# Fitting a minibinder to an SRPBCC family protein

This site poses a mixed chemical problem: an exposed strand offers backbone hydrogen bonds amid arginines, while the neighbouring loops and helices present a largely nonpolar surface. The target is an SRPBCC family protein from Actinomycetes, and the binder has 65 residues.

Target sequence: MATRSFELTTIVSAPPAGVIDFLADLSAHRGMHPYLQSAQVVARGTAADGEWAEWAVVERPRLGPLRYTIRFPARMTRVSPDSLEGRVRAAPGCYLRTTTTARATDVGTVVGEVTEVEAPLPLVAYMARHARLAHERTFSMLNAELARRS

Starting binder: PPYGLEFTLDDKDGNIQTLIILLDADAKAVRAEATDGFKGLLDFFEKNPKFMSLFYQIFVILLLQ

Co-folded model of the target and the binder:
Amino acid sequence: MATRSFELTTIVSAPPAGVIDFLADLSAHRGMHPYLQSAQVVARGTAADGEWAEWAVVERPRLGPLRYTIRFPARMTRVSPDSLEGRVRAAPGCYLRTTTTARATDVGTVVGEVTEVEAPLPLVAYMARHARLAHERTFSMLNAELARRS
Amino acid sequence: PPYGLEFTLDDKDGNIQTLIILLDADAKAVRAEATDGFKGLLDFFEKNPKFMSLFYQIFVILLLQ
């Protein structure tokens, strides 16, 4: 198993708690996730590092004439009112861990993300590239999506 | 089961071909089903379970979009 990481940053107008609340609710992400078919909470709990919800995620990506349906678990943990952790088990042996922070400033809320990718060595760079592209896409839409909800 | 992969393809005759793989938390197949167009691939995976795991990983990663 090997790891790769990447970081993203954007600025939005919504306050920090609104950013975290939106990001924690995977069922609200359809506007930013073209392949998301459904996301449903299947368990909740409280751990030392915060309140968590376990999600069953269904995506339906496409590769030319071939259509896929993918089901995988994700855990979203509210670490604080301005910090969120996501743990996605995309496949056995292929994991994403996303740490998101939201910090108020004079010019808006700075939203930062650190994503760690864990996968077998031959796949880890490939997985990190695709994960980064997907997260860059969602970050480019985040401010508009949050503004629509305020 | 937490993991699922379903392939759907229209063959040259317009028939829908399907391969379904459901895995438990330990990556053990709970269900694996195929229509005729995928039957040979499923038979191969049942005889070679490590290749089924690799196939699953490759296609899920390819589709992180």
């Amino acid at each position: 198993m090997a790891t790769r990481s990447f970081e993203l940053t954007t600025i939005v107008s919504a306050p920090p708690a609104g950013v975290i609340d939106f990001l924690a609710d995977l069922s609200a992400h359809r506007g930013m996730h073209p392949y998301l078919q459904s996301a449903q909470v299947v368990a909740r709990g409280t751990a030392a590092d915060g309140e968590w919800a376990e999600w069953a995620v269904v995506e339906r990506p496409r590769l030319g004439p071939l259509r896929y349906t993918i089901r995988f678990p994700a855990r979203m943990t509210r670490v604080s009112p301005d910090s969120l952790e996501g743990r996605v088990r995309a496949a056995p042996g292929c994991y994403l861990r996303t740490t998101t922070t939201a910090r108020a400033t004079d010019v808006g809320t700075v939203v930062g993300e650190v994503t760690e990718v864990e996968a077998p060595l031959p796949l880890v760079a490939y997985m990190a590239r695709h994960a980064r592209l997907a997260h860059e896409r969602t970050f480019s839409m985040l401010n508009a999506e949050l503004a629509r909800r305020s | 089961p937490p993991y699922g992969l379903e392939f759907t393809l229209d063959d040259k005759d317009g028939n829908i071909q399907t391969l379904i793989i459901l895995l438990d938390a330990d990556a053990k197949a709970v269900r694996a089903e195929a229509t005729d167009g995928f039957k040979g691939l499923l038979d191969f995976f049942e005889k070679n379970p490590k290749f089924m795991s690799l196939f699953y990983q490759i296609f899920v990663i390819l589709l992180l979009q």

All structures and outcomes here are computed, and nothing is measured. The starting binder pairs its first strand with the target's strand and lays its second helix alongside. It is the current lead until a mutant outranks it, and each mutant is built on and compared with the current lead.

## Y3->V and Q57->F

Q: What happens to affinity when Y3->V and Q57->F are introduced?

A: Predicted affinity falls sharply. Binder Y3, on the first strand, touches target P73 and R89 through P92, while the binder's helical Q57 hydrogen-bonds to the target P92 backbone. Valine is smaller and phenylalanine cannot make that bond, but the mutant has no reliable modelled placement to show which matters.

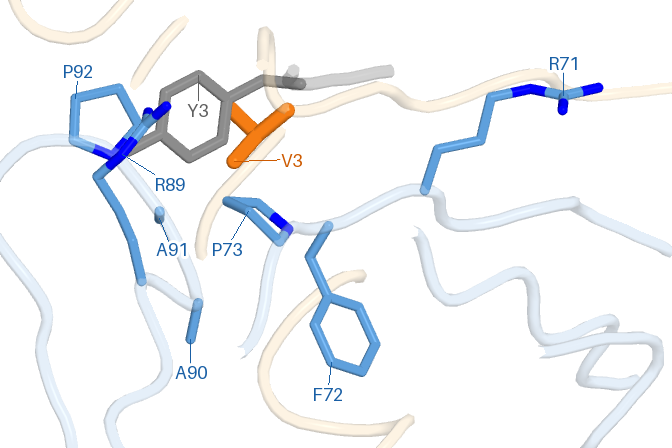
Y3->V near target P73 and R89 through P92, with the old side chain gray, the new one orange and target residues blue. Only one of the repeated predictions is pictured each time, with dashes for its possible hydrogen bonds; the description keeps to bonds found in a majority of the models.

## L23->M and Q57->Y

Q: Would L23->M with Q57->Y make the binder better?

A: Probably not; the prediction looks worse. Binder L23, on the second strand, and Q57 both meet target P92, and the mutant's placement is uncertain. Both mutants lacking Q57 suffer, suggesting that its amide matters, though neither isolates it.

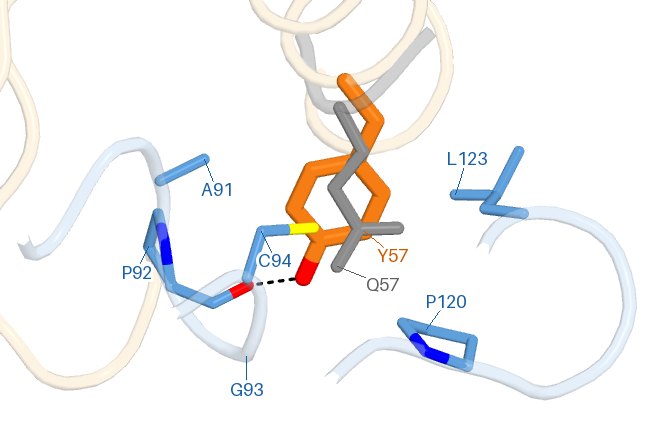
Q57->Y near target P92, C94 and L123.

## T8->A and L63->F

Q: Do T8->A and L63->F give a better, worse or equivalent binder?

A: A far better binder, by prediction, and the new current lead. The helical leucine touches target P61 and Y68; phenylalanine also reaches target Y35, R62 and L63, plausibly filling the space better. Binder A8 keeps the backbone bond to target R67 and now rests against it, while binder E6 and D10 gain salt bridges to target R71 and R67. Neither edit can claim sole credit.

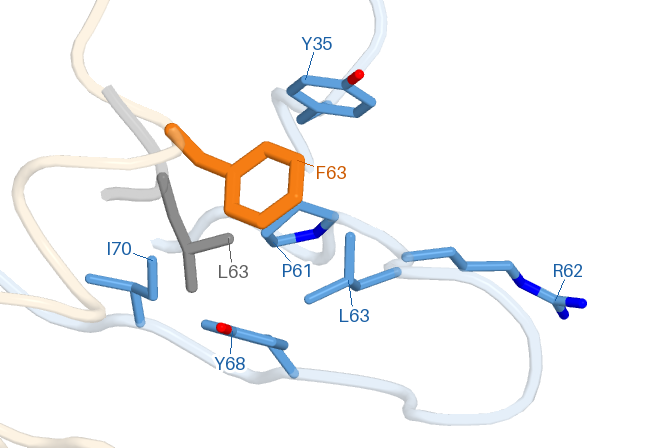
Binder L63->F among target Y35, P61, R62, L63 and Y68.

## L9->R

Q: Does L9->R give better affinity than the current lead has?

A: No, poorer predicted affinity. Binder L9, on the first strand, lies against target P65 and L66, whereas arginine keeps only L66. A charge probably suits this nonpolar loop badly.

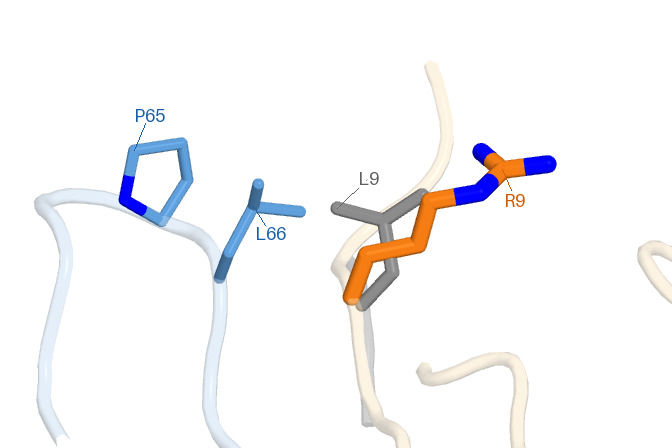
L9->R beside target P65 and L66.

## A8->I and L9->E

Q: Would A8->I with L9->E strengthen the binder's grip?

A: No, the modelled grip weakens greatly. Isoleucine keeps the backbone bond to target R67 but loses alanine's packing, and glutamate all but leaves target P65 and L66. Binder E6 also loses its salt bridge, suggesting a loosened strand.

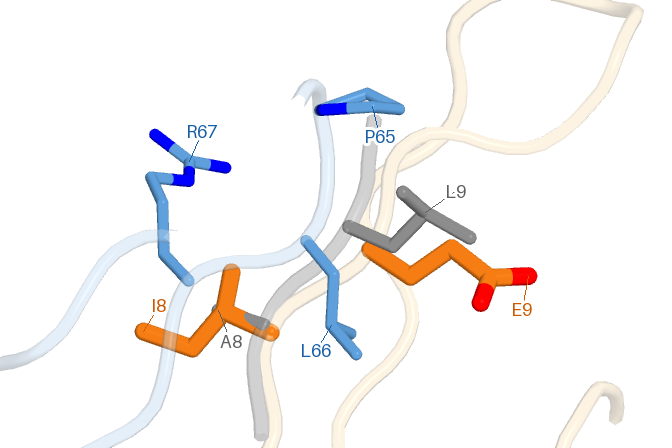
A8->I and L9->E beside target P65, L66 and R67.

## F7->M and D24->K

Q: What happens to affinity with F7->M and D24->K?

A: Computed affinity drops steeply. Binder F7 leans from the first strand onto target L66 and Y68, while binder D24 sits in a loop without lasting target contact. The mutant cannot be placed reliably, so the cause stays open.

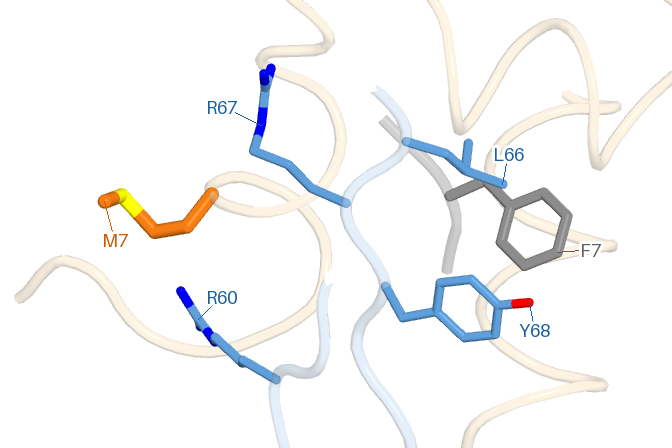
F7->M, laid onto the earlier design's pose, near target L66 and Y68.

## A8->Y

Q: Would A8->Y make the binder better?

A: Probably, yes; it is predicted to improve and becomes the current lead. Like alanine, tyrosine bonds through its backbone to target R67 and lies against it. The partners are unchanged, but a ring may cover more of the arginine.

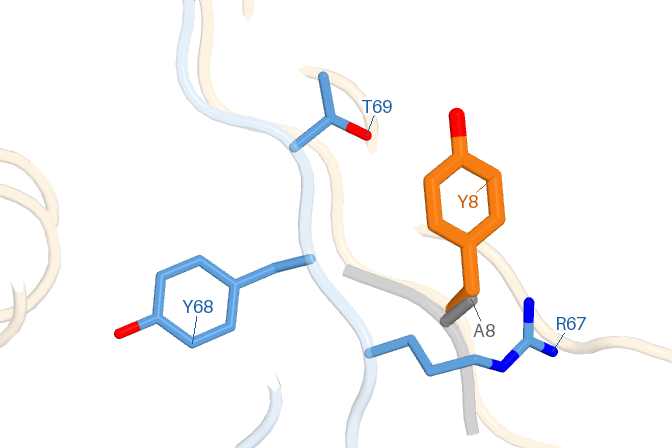
A8->Y beside target R67, Y68 and T69.

## L64->F

Q: Is the L64->F mutant better, worse or equivalent?

A: A worse binder, as modelled. Just past the binder's second helix, leucine touches target L96, M127 and A131. Phenylalanine keeps L96 but trades the two helical partners for target F72 and A90, apparently a poor exchange here.

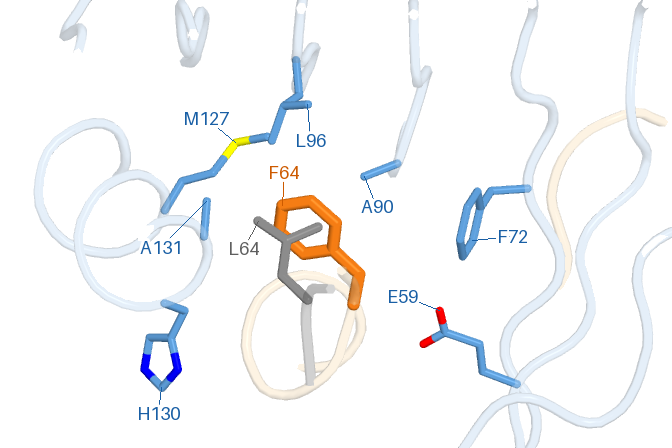
L64->F among target F72, A90, L96, M127 and A131.

## G4->E

Q: Does G4->E improve on the current lead's affinity?

A: No, predicted affinity is much poorer. Glutamate keeps glycine's strand-pairing bond to target R71 and adds packing there, so the contacts do not explain the loss. The strand may need glycine's small size or backbone freedom.

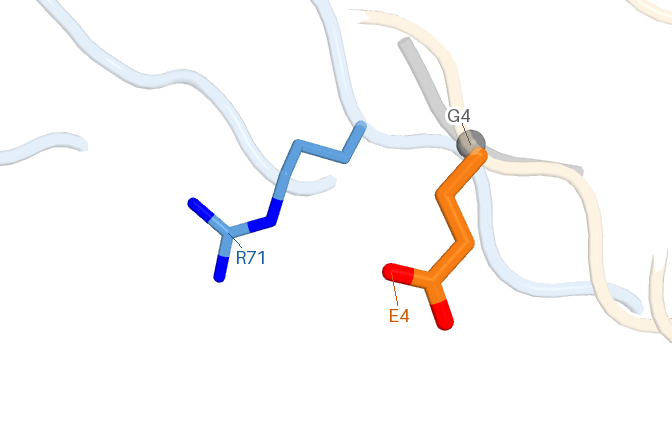
G4->E beside target R71.

## F7->I, L9->R and L64->F

Q: Would F7->I, L9->R and L64->F together strengthen the grip?

A: No, they weaken the predicted grip. Isoleucine keeps target Y68 but loses L66, arginine shifts from target P65 to L66, and phenylalanine leaves target M127 and A131 for F72, V88 and A90. The latter two edits each hurt alone, so F7->I need not be at fault.

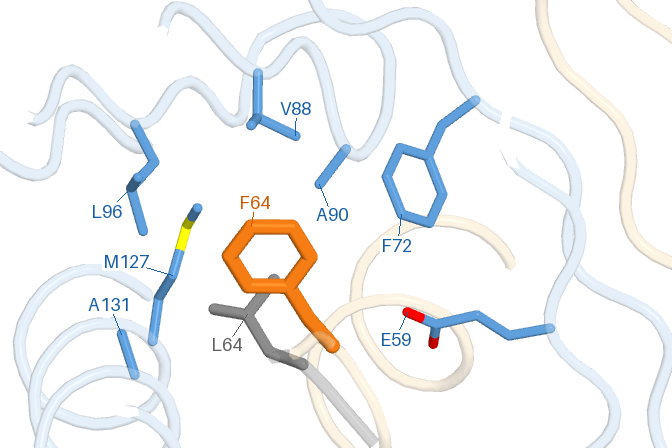
L64->F among target F72, V88, A90 and L96.

## L5->N and F63->E

Q: How does affinity respond to L5->N and F63->E?

A: It is predicted to fall a long way. Binder L5, on the first strand, rests on target Y68, which asparagine only grazes. Glutamate keeps target P61 and Y68 but loses the ring's contact with Y35. Both edits probably sacrifice nonpolar burial.

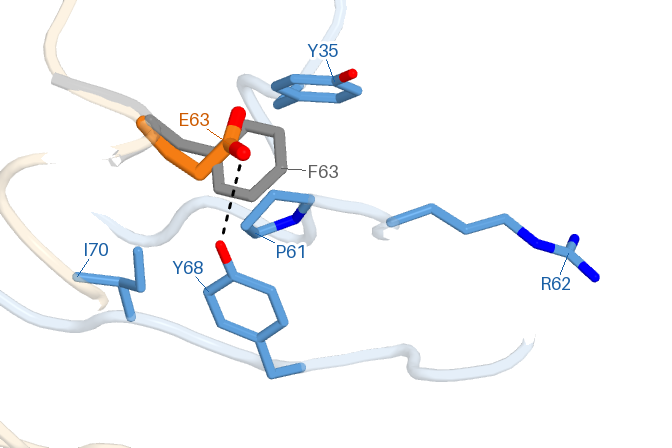
F63->E near target Y35, P61 and Y68.

## L9->F and F63->N

Q: Would L9->F with F63->N make a better binder?

A: Probably not; it looks far worse in the model. Binder position 9 loses target P65 and finds no stable partner. Asparagine still touches target Y35 and P61 and hydrogen-bonds to Y68, but that may not repay losing a large ring.

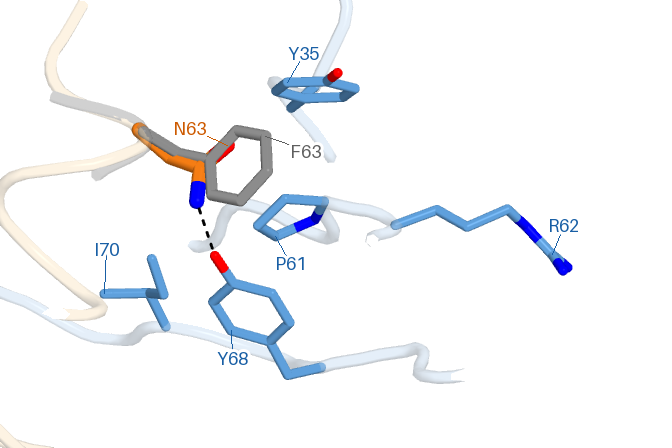
F63->N near target Y35, P61 and Y68.

## L5->F and I16->V

Q: Is the mutant with L5->F and I16->V better, worse or equivalent?

A: Worse, by prediction. Phenylalanine gives up leucine's contact with target Y68 and merely brushes T69, while binder position 16, on the second strand, skims target R67 either way. The binder's helix loses bonds to target Y68 and H130, suggesting a shifted fit.

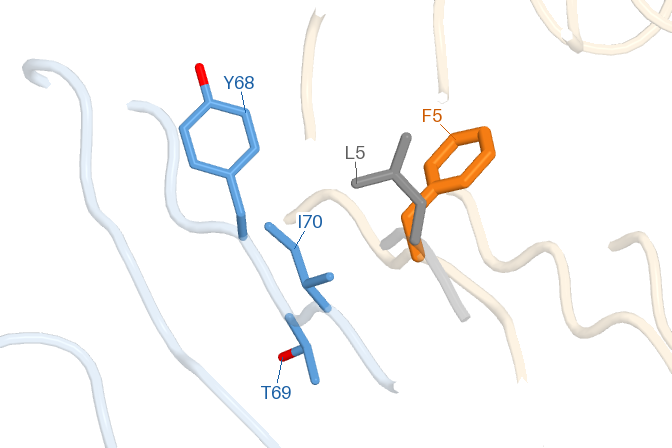
L5->F near target Y68, T69 and I70.

## L22->E

Q: Does L22->E give better affinity than the current lead has?

A: No, predicted affinity is about equal, and the edit is not kept. On the second strand, leucine has no regular target partner, while glutamate forms a salt bridge with target R71. Binder E6 loses its own bridge to that arginine, so the changes probably cancel.

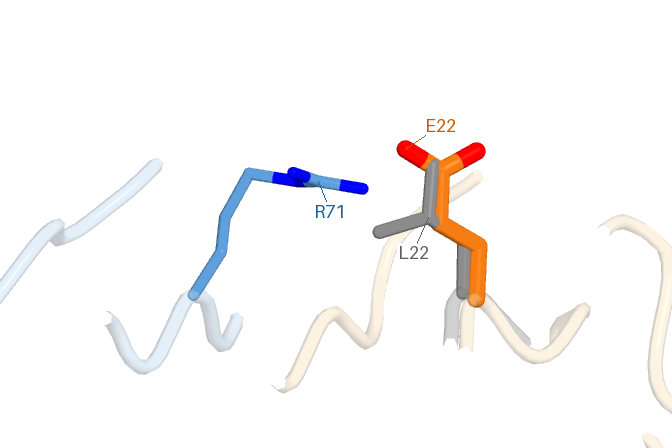
L22->E beside target R71.

## L5->F, E6->D and F63->L

Q: Would L5->F, E6->D and F63->L tighten the grip?

A: No, the computed grip is much weaker. Aspartate preserves glutamate's contacts, but binder position 5 again loses target Y68, and position 63 exchanges target Y35 for I70. Those two edits are the likelier causes.

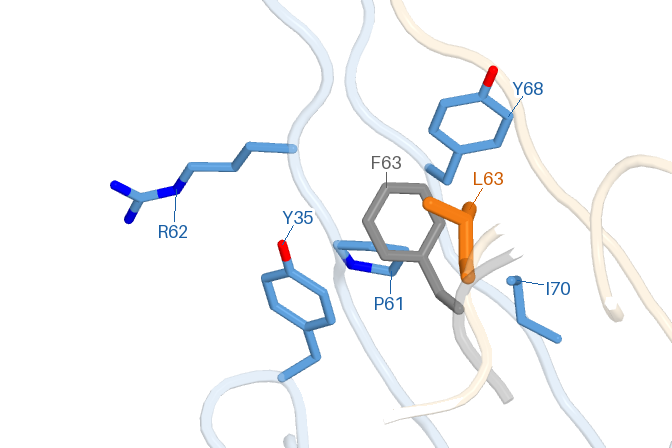
F63->L among target Y35, P61, Y68 and I70.

## F7->I, F59->V and L64->F

Q: What happens to affinity with F7->I, F59->V and L64->F?

A: Predicted affinity rises, and all three edits enter the current lead. Binder I7 and helical V59 still touch target Y68, though the former loses target L66 and the latter a backbone bond to Y68. Binder F64 now keeps leucine's target partners M127 and A131, swapping L96 for A90 and H130. Smaller side chains nearby may let the ring settle differently, but no mutant isolates this.

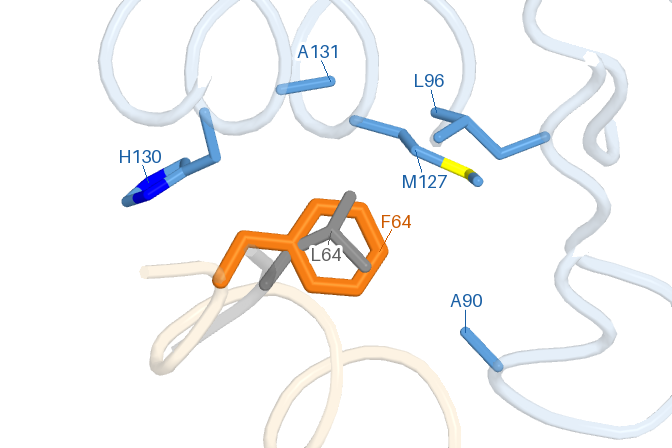
L64->F among target A90, M127, H130 and A131.

## L23->H and V60->L

Q: Would L23->H with V60->L improve the binder?

A: Probably not; the prediction is far worse. Histidine still meets target P92, and the helical leucine adds target A91 to valine's I70 and A90. However, binder P2 and I58 lose target P73 and Y126, so extra bulk may displace the binder.

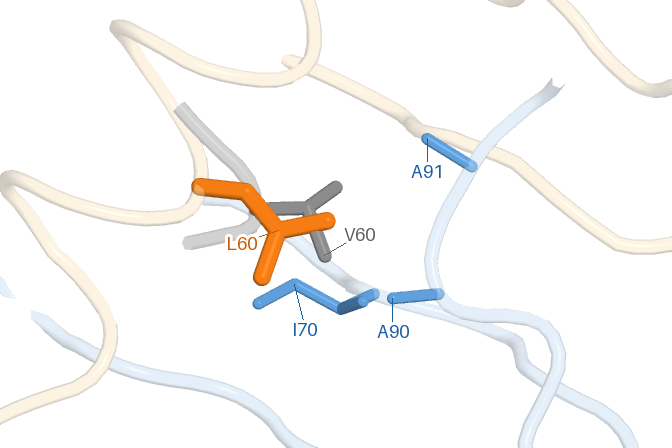
V60->L beside target I70, A90 and A91.

## E6->L and A27->K

Q: Do E6->L and A27->K leave the binder better, worse or equivalent?

A: Much worse, as computed. Leucine keeps the strand's contacts with target T69 but forfeits the salt bridge to R71. In a binder loop, lysine loses alanine's contact with target P92. Both edits shift charge positive, which may be unwelcome near the target's arginines.

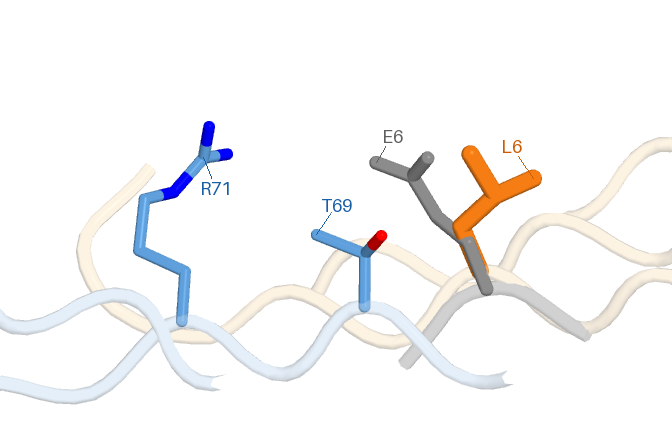
E6->L beside target T69 and R71.

## What this target wants

The best design overall carries F7->I, T8->Y, F59->V, L63->F and L64->F. It is predicted to bind far better than the start, with a confidently modelled interface.

Final sequence: PPYGLEIYLDDKDGNIQTLIILLDADAKAVRAEATDGFKGLLDFFEKNPKFMSLFYQIVVILFFQ

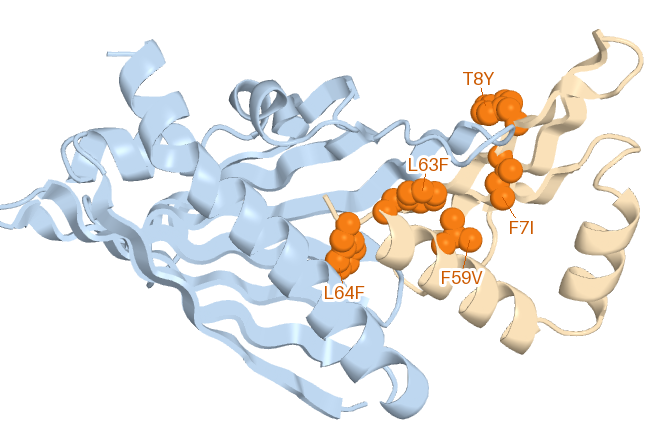
The final complex, with the target pale blue, the binder pale orange and side chains that differ from the start as orange spheres.

The predictions favor a binder strand whose positions 4, 6 and 8 pair with target R71, T69 and R67. They prefer glycine at 4, tyrosine at 8 and leucine at 9, with acids at 6 and 10 meeting the arginines. Around target P92, the best design keeps the binder's aromatic Y3, nonpolar L23, small A27 and hydrogen-bonding Q57.

Along the binder's second helix, the predictions favor compact V60 and aromatic F63, while F64 appears in an improvement only alongside I7 and V59. They argue against charge at binder positions 4 and 9 and, from combined edits only, against replacing L5 or Q57 or putting a smaller or polar residue at 63. A new salt bridge that merely displaces another is expected to gain nothing.